Mutating a minibinder against a Zn-dependent hydrolase

The target, a Zn-dependent hydrolase from Absicoccus: MKDNSISFRWWGHSCFQVTYQDYSIVFDPYQMGSVPGYPPLHLIANEVHCSHDHADHNGVSQVQIQPGTNPWQMQYIDTFHDHHQGAHRGKNIVTVLSADGYRIAHLGDLGCISTINALNDCDVWMIPVGGYYTISALEAKAMIDMYQPKVVLPMHARFGQKGYAEIAPINDFLTECSHVKVVDSVYTYTKDSPSETILFDKSV

The starting minibinder, 83 residues long: MEQLRRFFEEKFGDAALENQLRRAIRASGGGRSISPEAYSRLANAAFDLFLAMYIREHPLTLSIEEVKRQFLEIFAEYVRRHR

The two are predicted to dock like this:
């Protein structure tokens, strides 16, 4: 019998490891030492995806790749990491995973708000909320209110003393949320899961 | 109003907004009608997203209240065209 749950493990910053039917994808691993307060990564996965080629999102050498059968159909949407059509910060890839009625999106370092049809009808969004070079907490809230994803995993914010000093603390986003669930480092999603925002309580 | 209308048509009124409009109509019990509650929710969410997009590219020369008034007129026209 197939496992119908999707596991989201947050490793820090924008790095999520998404596991479904024993196939895991690591998104946006940071390079060793690139993001203040986060330790080196030492990950095993079937696949690694990077939204763009910056040090805090392209630490692929820290991920050991294992063979597996990908259950997902993958969509890649070219966006920009700035308001200058990528001239300053380059491009950003939004990735949408679809399988068995699930739709999961990792928005990377989305740098400007745009209307993106592929983000409709998503179960889970991994969305930047820290501002500066990404969308801000208020901009992320506007997108969430428009598209109404069922579950939101905020990322690319300052969590306590961890993260870039220039980006906003996670609490700036959390004050805009009505339903917040605190988890350790792993969130498990099923079709029965309630609508909520997930705060990952990573003590290390 | 002309600048807001042009921005709406060029940058905002697309397949994503059309999808959300169709969902609001379905949530209203079918047919081509939108309940006042569903309309208000969509109009407010759409305005917040529109404003966030607009101010990234344009300085405001009007109050937020006036911008919203103009947006709601433009949005109502859009809804009529796409129901």
């Amino acid at each position: 019998m197939k496992d119908n749950s999707i596991s989201f493990r947050w490793w820090g910053h924008s790095c999520f490891q998404v596991t479904y039917q024993d196939y895991s994808i690591v998104f946006d691993p940071y390079q060793m030492g690139s993001v203040p307060g986060y330790p080196p990564l030492h990950l095993i996965a079937n696949e690694v995806h990077c939204s763009h080629d910056h040090a805090d999102h392209n630490g692929v050498s820290q991920v050991q790749i294992q063979p597996g059968t990908n259950p997902w159909q993958m969509q890649y949407i070219d966006t920009f990491h700035d308001h200058h059509q990528g001239a300053h910060r380059g491009k950003n890839i939004v990735t949408v995973l679809s399988a068995d009625g699930y739709r999961i999106a990792h928005l990377g370092d989305l740098g400007c708000i745009s209307t993106i049809n592929a983000l409709n009808d998503c179960d889970v969004w991994m969305i930047p909320v820290g501002g500066y070079y990404t969308i801000s907490a208020l901009e992320a809230k506007a997108m969430i209110d428009m598209y109404q994803p069922k579950v939101v995993l905020p990322m690319h914010a300052r969590f306590g003393q961890k993260g870039y000093a220039e980006i906003a603390p996670i609490n700036d986003f959390l004050t805009e949320c009505s339903h917040v669930k605190v988890v350790d480092s792993v969130y498990t999603y099923t079709k029965d899961s309630p609508s909520e925002t997930i705060l990952f309580d990573k003590s290390v | 109003m002309e600048q807001l209308r042009r921005f709406f048509e060029e940058k905002f009124g697309d397949a994503a907004l059309e999808n959300q409009l169709r969902r609001a109509i379905r949530a209203s019990g079918g047919g081509r009608s939108i309940s006042p509650e569903a309309y208000s929710r969509l109009a407010n969410a759409a305005f917040d997203l529109f404003l966030a997009m607009y101010i990234r590219e344009h300085p405001l020369t009007l109050s937020i209240e006036e911008v919203k008034r103009q947006f709601l007129e433009i949005f109502a026209e859009y809804v009529r065209r796409h129901r």

The target site combines helices and loops. It offers hydrophobic side chains such as I113, L138, M146 and Y147, polar ones such as H83, T115, N117, N120 and Q148, and the acids D121, E139 and D145. All structures and outcomes here are computed predictions, with no measurements behind them. Each round mutates the current lead, initially the starting design.

Round 1. Binder L17, in helix 2, rests against target M146. Is L17G an improvement over the current lead?

Prediction: No, it is a step backward. The variant cannot be placed confidently on the target. Glycine probably costs both hydrophobic contact and helix stability.

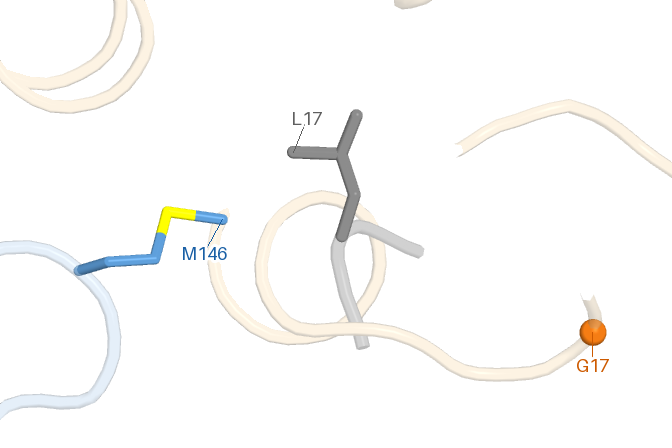
L17G overlaid on the earlier pose near M146, with the old side chain gray, the new residue orange and target residues blue. Each close-up shows one of several predicted models, with close polar atoms joined by dashes; the discussion ignores those that don't recur across predictions.

Round 2. Binder A45, in helix 3, touches target D145. How would A45G change the interaction?

Prediction: It would be expected to weaken it. No reliable binding mode emerges. Even a methyl group may matter here, for contact or for keeping the helix firm.

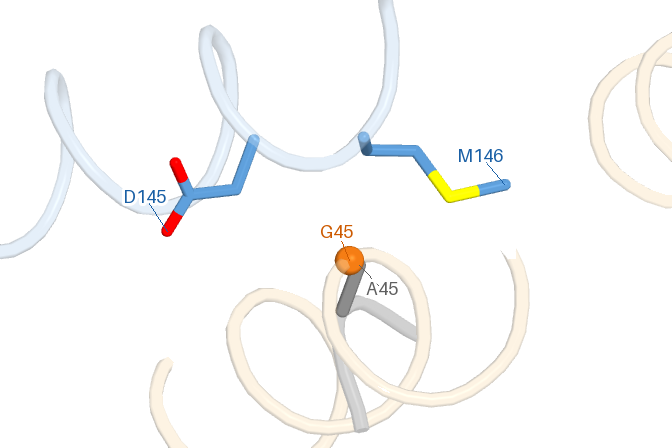
A45G beside target D145 and M146.

Round 3. Binder R56, in helix 3, lies against target H83, hydrogen-bonds to it and forms a salt bridge with E139. How does R56Q stack up against the current lead?

Prediction: Far ahead, and it becomes the lead. Glutamine gives up the salt bridge but keeps the H83 contacts, nestles against target C112 and I113, and hydrogen-bonds to the I113 backbone. Binder A52 and M53 gain contacts along that loop, while L49 leaves target A142 and M143. The shorter, neutral amide seems to fit the loop better.

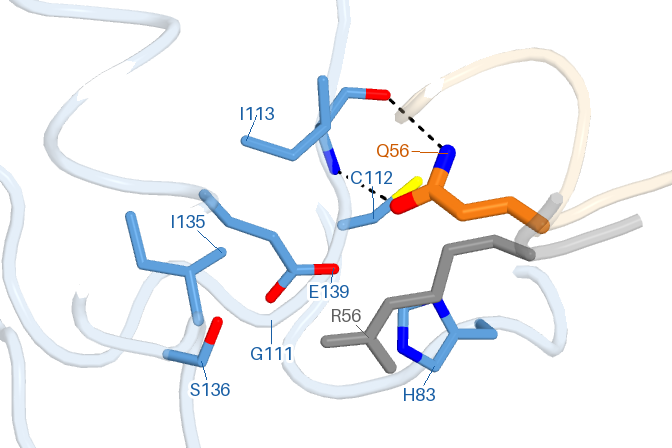
R56Q among target H83, C112, I113 and E139.

Round 4. Binder M53, in helix 3, lies across target I113, S114 and T115. Does M53W improve on the current lead?

Prediction: No, it is a large step backward. The binder's placement becomes uncertain. A rigid indole is probably too bulky for a spot that flexible methionine can follow.

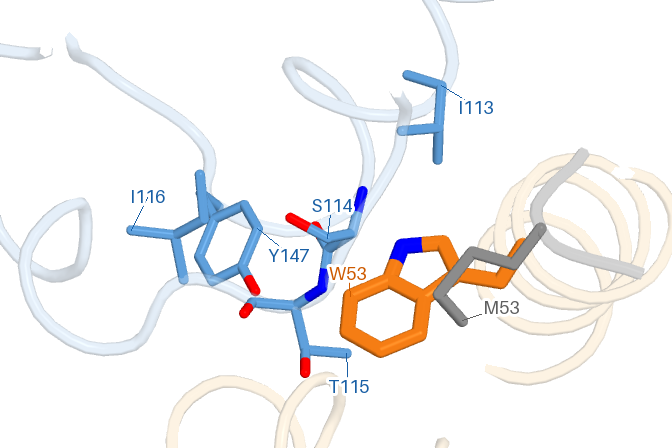
M53W overlaid on the earlier pose near target I113, S114 and T115.

Round 5. Binder Q20, in helix 2, touches target M146 and hydrogen-bonds to its backbone and to N120. What would Q20R do to the interaction?

Prediction: It would likely weaken it. Arginine keeps the M146 contacts and bonds to target Q148, but loses N120. The new partner apparently does not replace the old one.

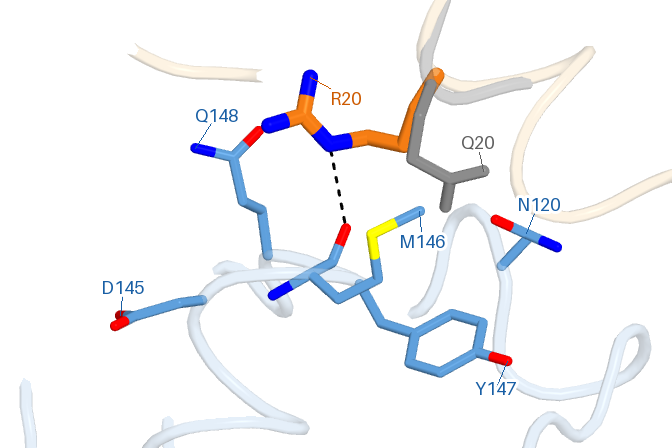
Q20R with target N120, M146 and Q148.

Round 6. Binder N19, in helix 2, touches target N120 and hydrogen-bonds to D121. Binder A52, in helix 3, touches target I113. How does N19H+A52L compare with the current lead?

Prediction: Ahead of it, so both mutations carry forward. Histidine keeps asparagine's contacts and also leans on D121, while leucine extends from I113 to target L138 and E139. Binder R41 gains a bond to the target's D145 backbone and contact with Q148. Fuller packing may explain the gain, but neither mutation can be credited alone.

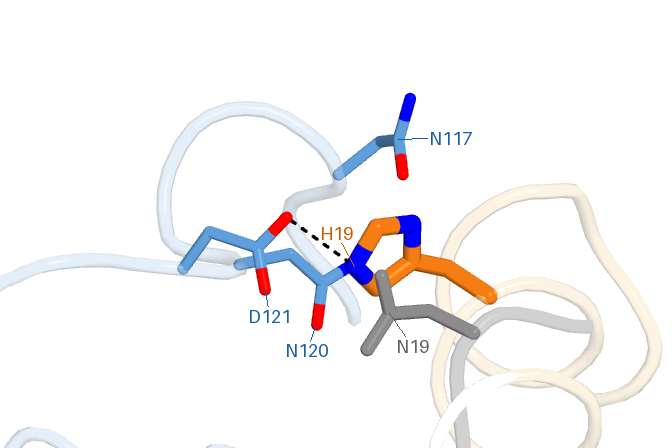
N19H near target N117, N120 and D121.

Round 7. Binder A15, in helix 2, sits against target N117. Is A15G an improvement?

Prediction: No, it is on par, and the lead stays. Glycine only grazes N117, but the backbones of binder D14 and A16 now hydrogen-bond to that residue, perhaps offsetting the lost methyl.

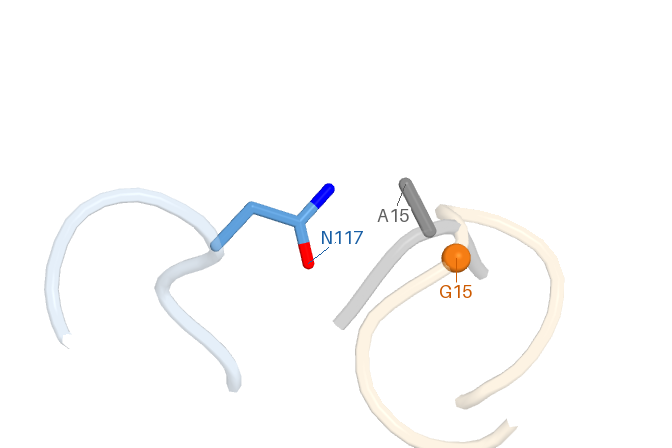
A15G beside target N117.

Round 8. Binder A16, in helix 2, touches target N117 and Y147, and its backbone bonds to N120. Binder Q56 engages target H83, C112 and I113. How would A16T+Q56R change the interaction?

Prediction: It likely would not change it, so neither is kept. Threonine contacts target T115 and Y147 and hydrogen-bonds to N117. Arginine restores the salt bridge to target E139 but abandons the loop contacts. Given round 3, a loss at position 56 may be cancelling a gain at 16.

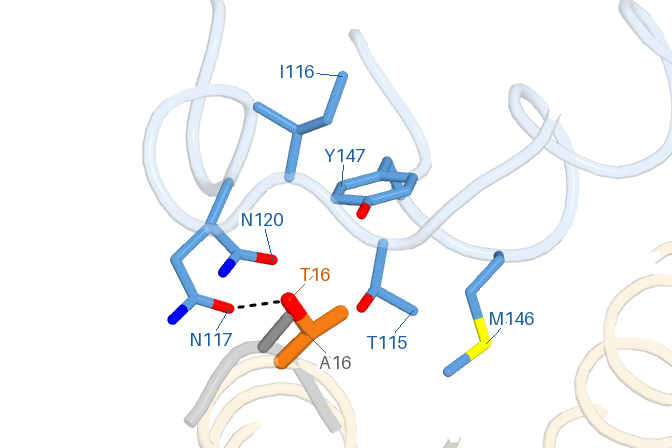
A16T among target T115, N117, N120 and Y147.

Round 9. Binder A16 touches target N117 and Y147, binder Q20 touches M146, and both hydrogen-bond to N120. Where does A16T+Q20R stand against the current lead?

Prediction: Behind it. Threonine touches only Y147, and arginine holds M146 without bonding to N120. Binder R41 also loses target D145 and Q148. Q20R is the likelier cause, since it is a setback alone.

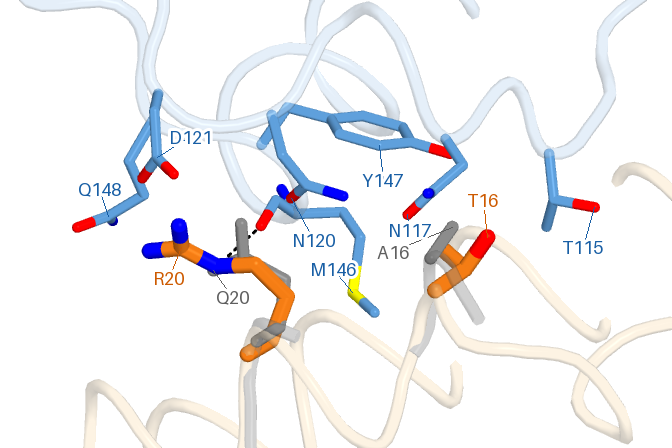
A16T+Q20R with target N120, M146, Y147 and Q148.

Round 10. Binder M53 spans target I113, S114 and T115. Is M53Y better than the current lead?

Prediction: No, it is far worse. Tyrosine retains only I113. Together with the tryptophan result, this suggests that large aromatic rings fit poorly against this loop.

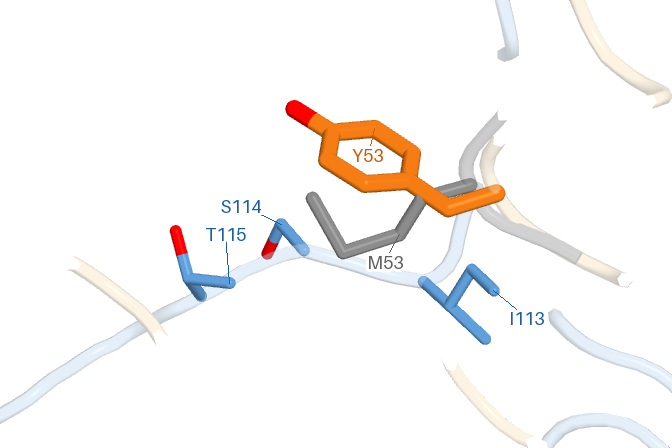
M53Y beside target I113, S114 and T115.

Round 11. Binder A46, in helix 3, just brushes target M146. How would A46V affect the interaction?

Prediction: It would be expected to weaken it. Valine finds no lasting contact. Binder M53 loses target S114 and T115, and binder Q56 trades its I113 backbone bond for one to E139. The branched side chain may shift how helix 3 sits.

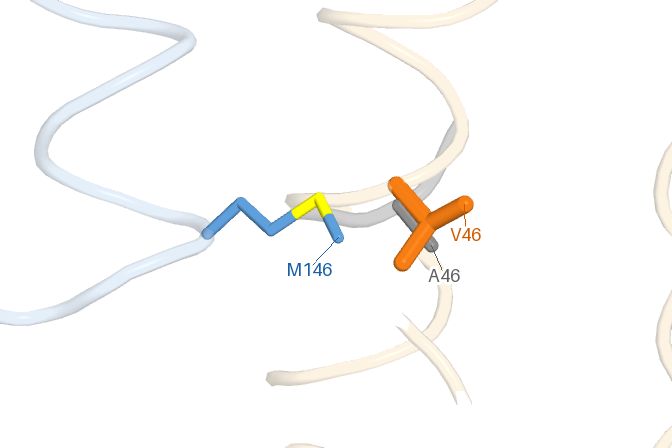
A46V near target M146.

Round 12. Binder Q20 bonds to target N120 and touches M146, while binder L52 covers I113, L138 and E139. How does Q20M+L52M stack up?

Prediction: Far behind the current lead. M20 touches target M146 and Y147, and M52 adds target A142, but the N120 bond disappears, as does binder R41's hold on D145 and Q148. Lost polar contacts may outweigh the added packing, though the two mutations cannot be separated.

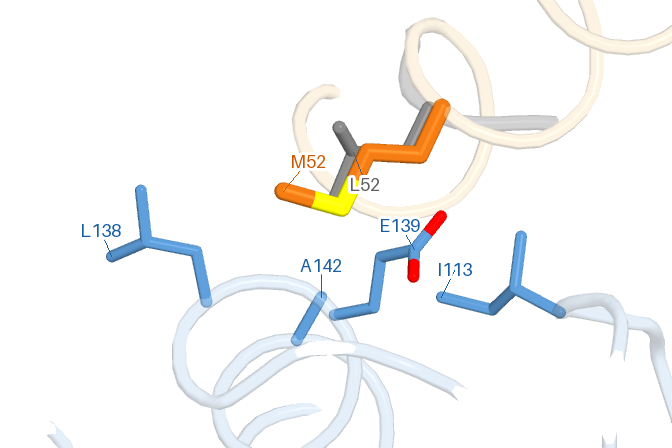
L52M among target I113, L138, E139 and A142.

Round 13. Binder H19 lies against target N120 and D121 and hydrogen-bonds to the latter. Is H19Q an improvement?

Prediction: No, it is a step backward. Glutamine touches and bonds to N120 but leaves D121. Both asparagine and histidine can bond to that acid, suggesting it is the more useful partner here.

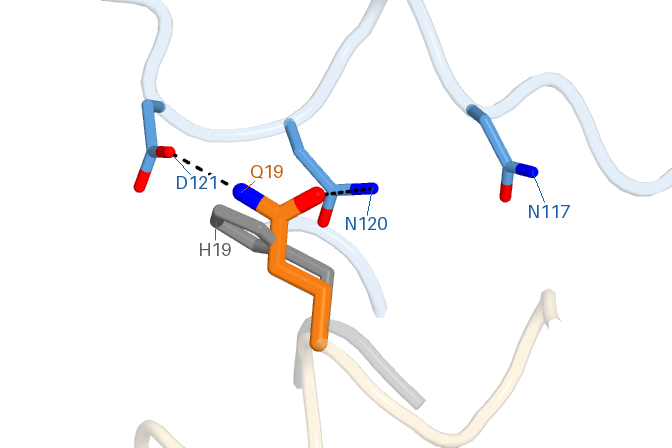
H19Q with target N117, N120 and D121.

Round 14. Binder F12, in helix 1, rests on target T115. How would F12N change the interaction?

Prediction: It would weaken the modelled interaction greatly. No dependable arrangement of the complex remains. A small polar amide probably cannot replace the ring's packing, which may also support the binder's own fold.

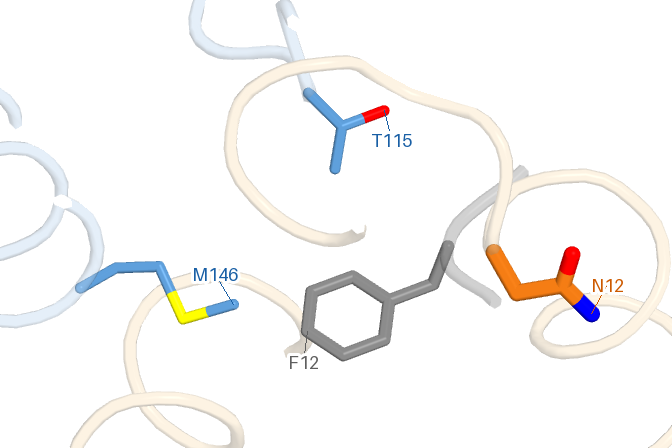
F12N overlaid on the earlier pose near target T115 and M146.

Round 15. Binder R23, in helix 2, hydrogen-bonds to the backbone of target Y147, and binder A46 skims M146. How does R23P+A46S compare with the current lead?

Prediction: Far behind it. The binder has no convincing position on the target. Proline cannot make arginine's bond and tends to break helices, so it is the natural suspect, although serine may contribute.

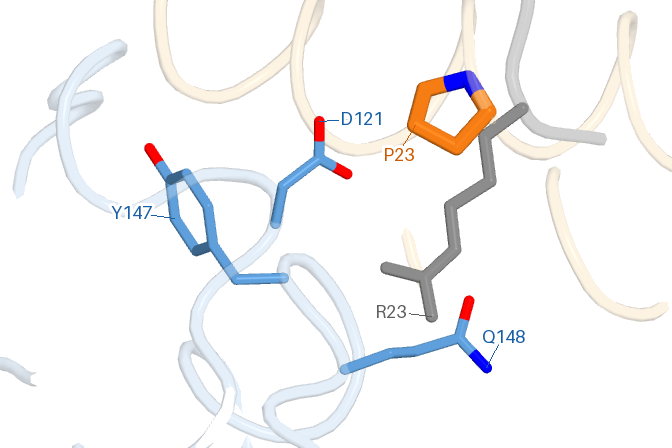
R23P overlaid on the earlier pose near target D121, Y147 and Q148.

Round 16. Binder A16 touches target N117 and Y147, with a backbone bond to N120. Is A16T alone an improvement?

Prediction: Yes, and it becomes the lead. Threonine gives up N117 and N120, sits against target T115 and Y147, and hydrogen-bonds to Y147. Its methyl and hydroxyl seem to suit this partly polar patch, a benefit probably masked by the accompanying mutations in rounds 8 and 9.

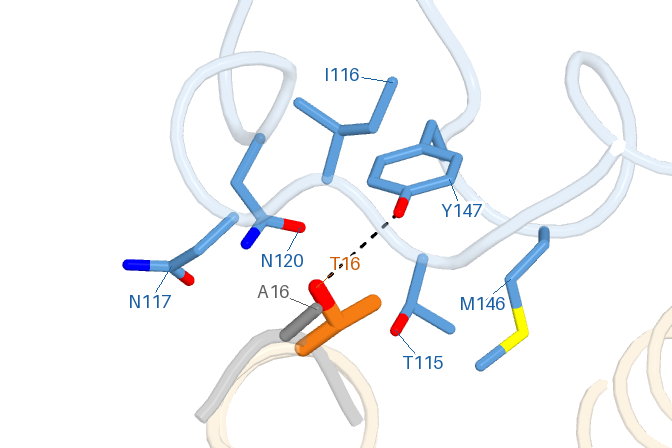
A16T with target T115, N117, N120 and Y147.

The best design overall carries A16T+N19H+A52L+R56Q. Its interface is modelled confidently, and it is predicted to bind far better than the start.

Its sequence: MEQLRRFFEEKFGDATLEHQLRRAIRASGGGRSISPEAYSRLANAAFDLFLLMYIQEHPLTLSIEEVKRQFLEIFAEYVRRHR

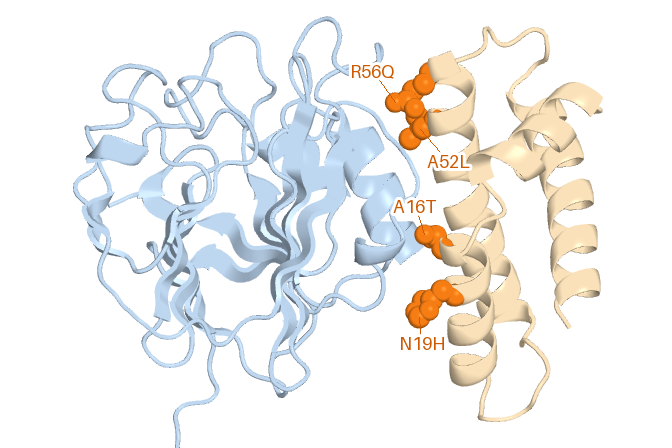
The final complex, with the target pale blue, the binder pale orange and the side chains of A16T+N19H+A52L+R56Q as orange spheres.

What does this target want from a binder? Along binder helix 3, the predictions favor aliphatic or flexible hydrophobic side chains around target I113, supplied by L49, L52 and M53. They prefer glutamine at 56, bonding to target H83 and the I113 backbone, over arginine and its salt bridge. Alanine suits positions 45 and 46, and R41 reaches target D145 and Q148.

On the binder's first two helices, they favor large hydrophobic residues at 12 and 17, together with well-placed hydrogen bonds: T16 to target Y147, H19 to D121, Q20 to N120, and R23 to the backbone of Y147 and Q148.

The predictions argue against large aromatics at binder position 53, valine at 46, glutamine at 19, arginine at 20 and asparagine at 12. Methionine at 20 and proline at 23 are suspect too, though each appears only alongside another mutation. Glycine is tolerated at 15 but best avoided at 17 and 45.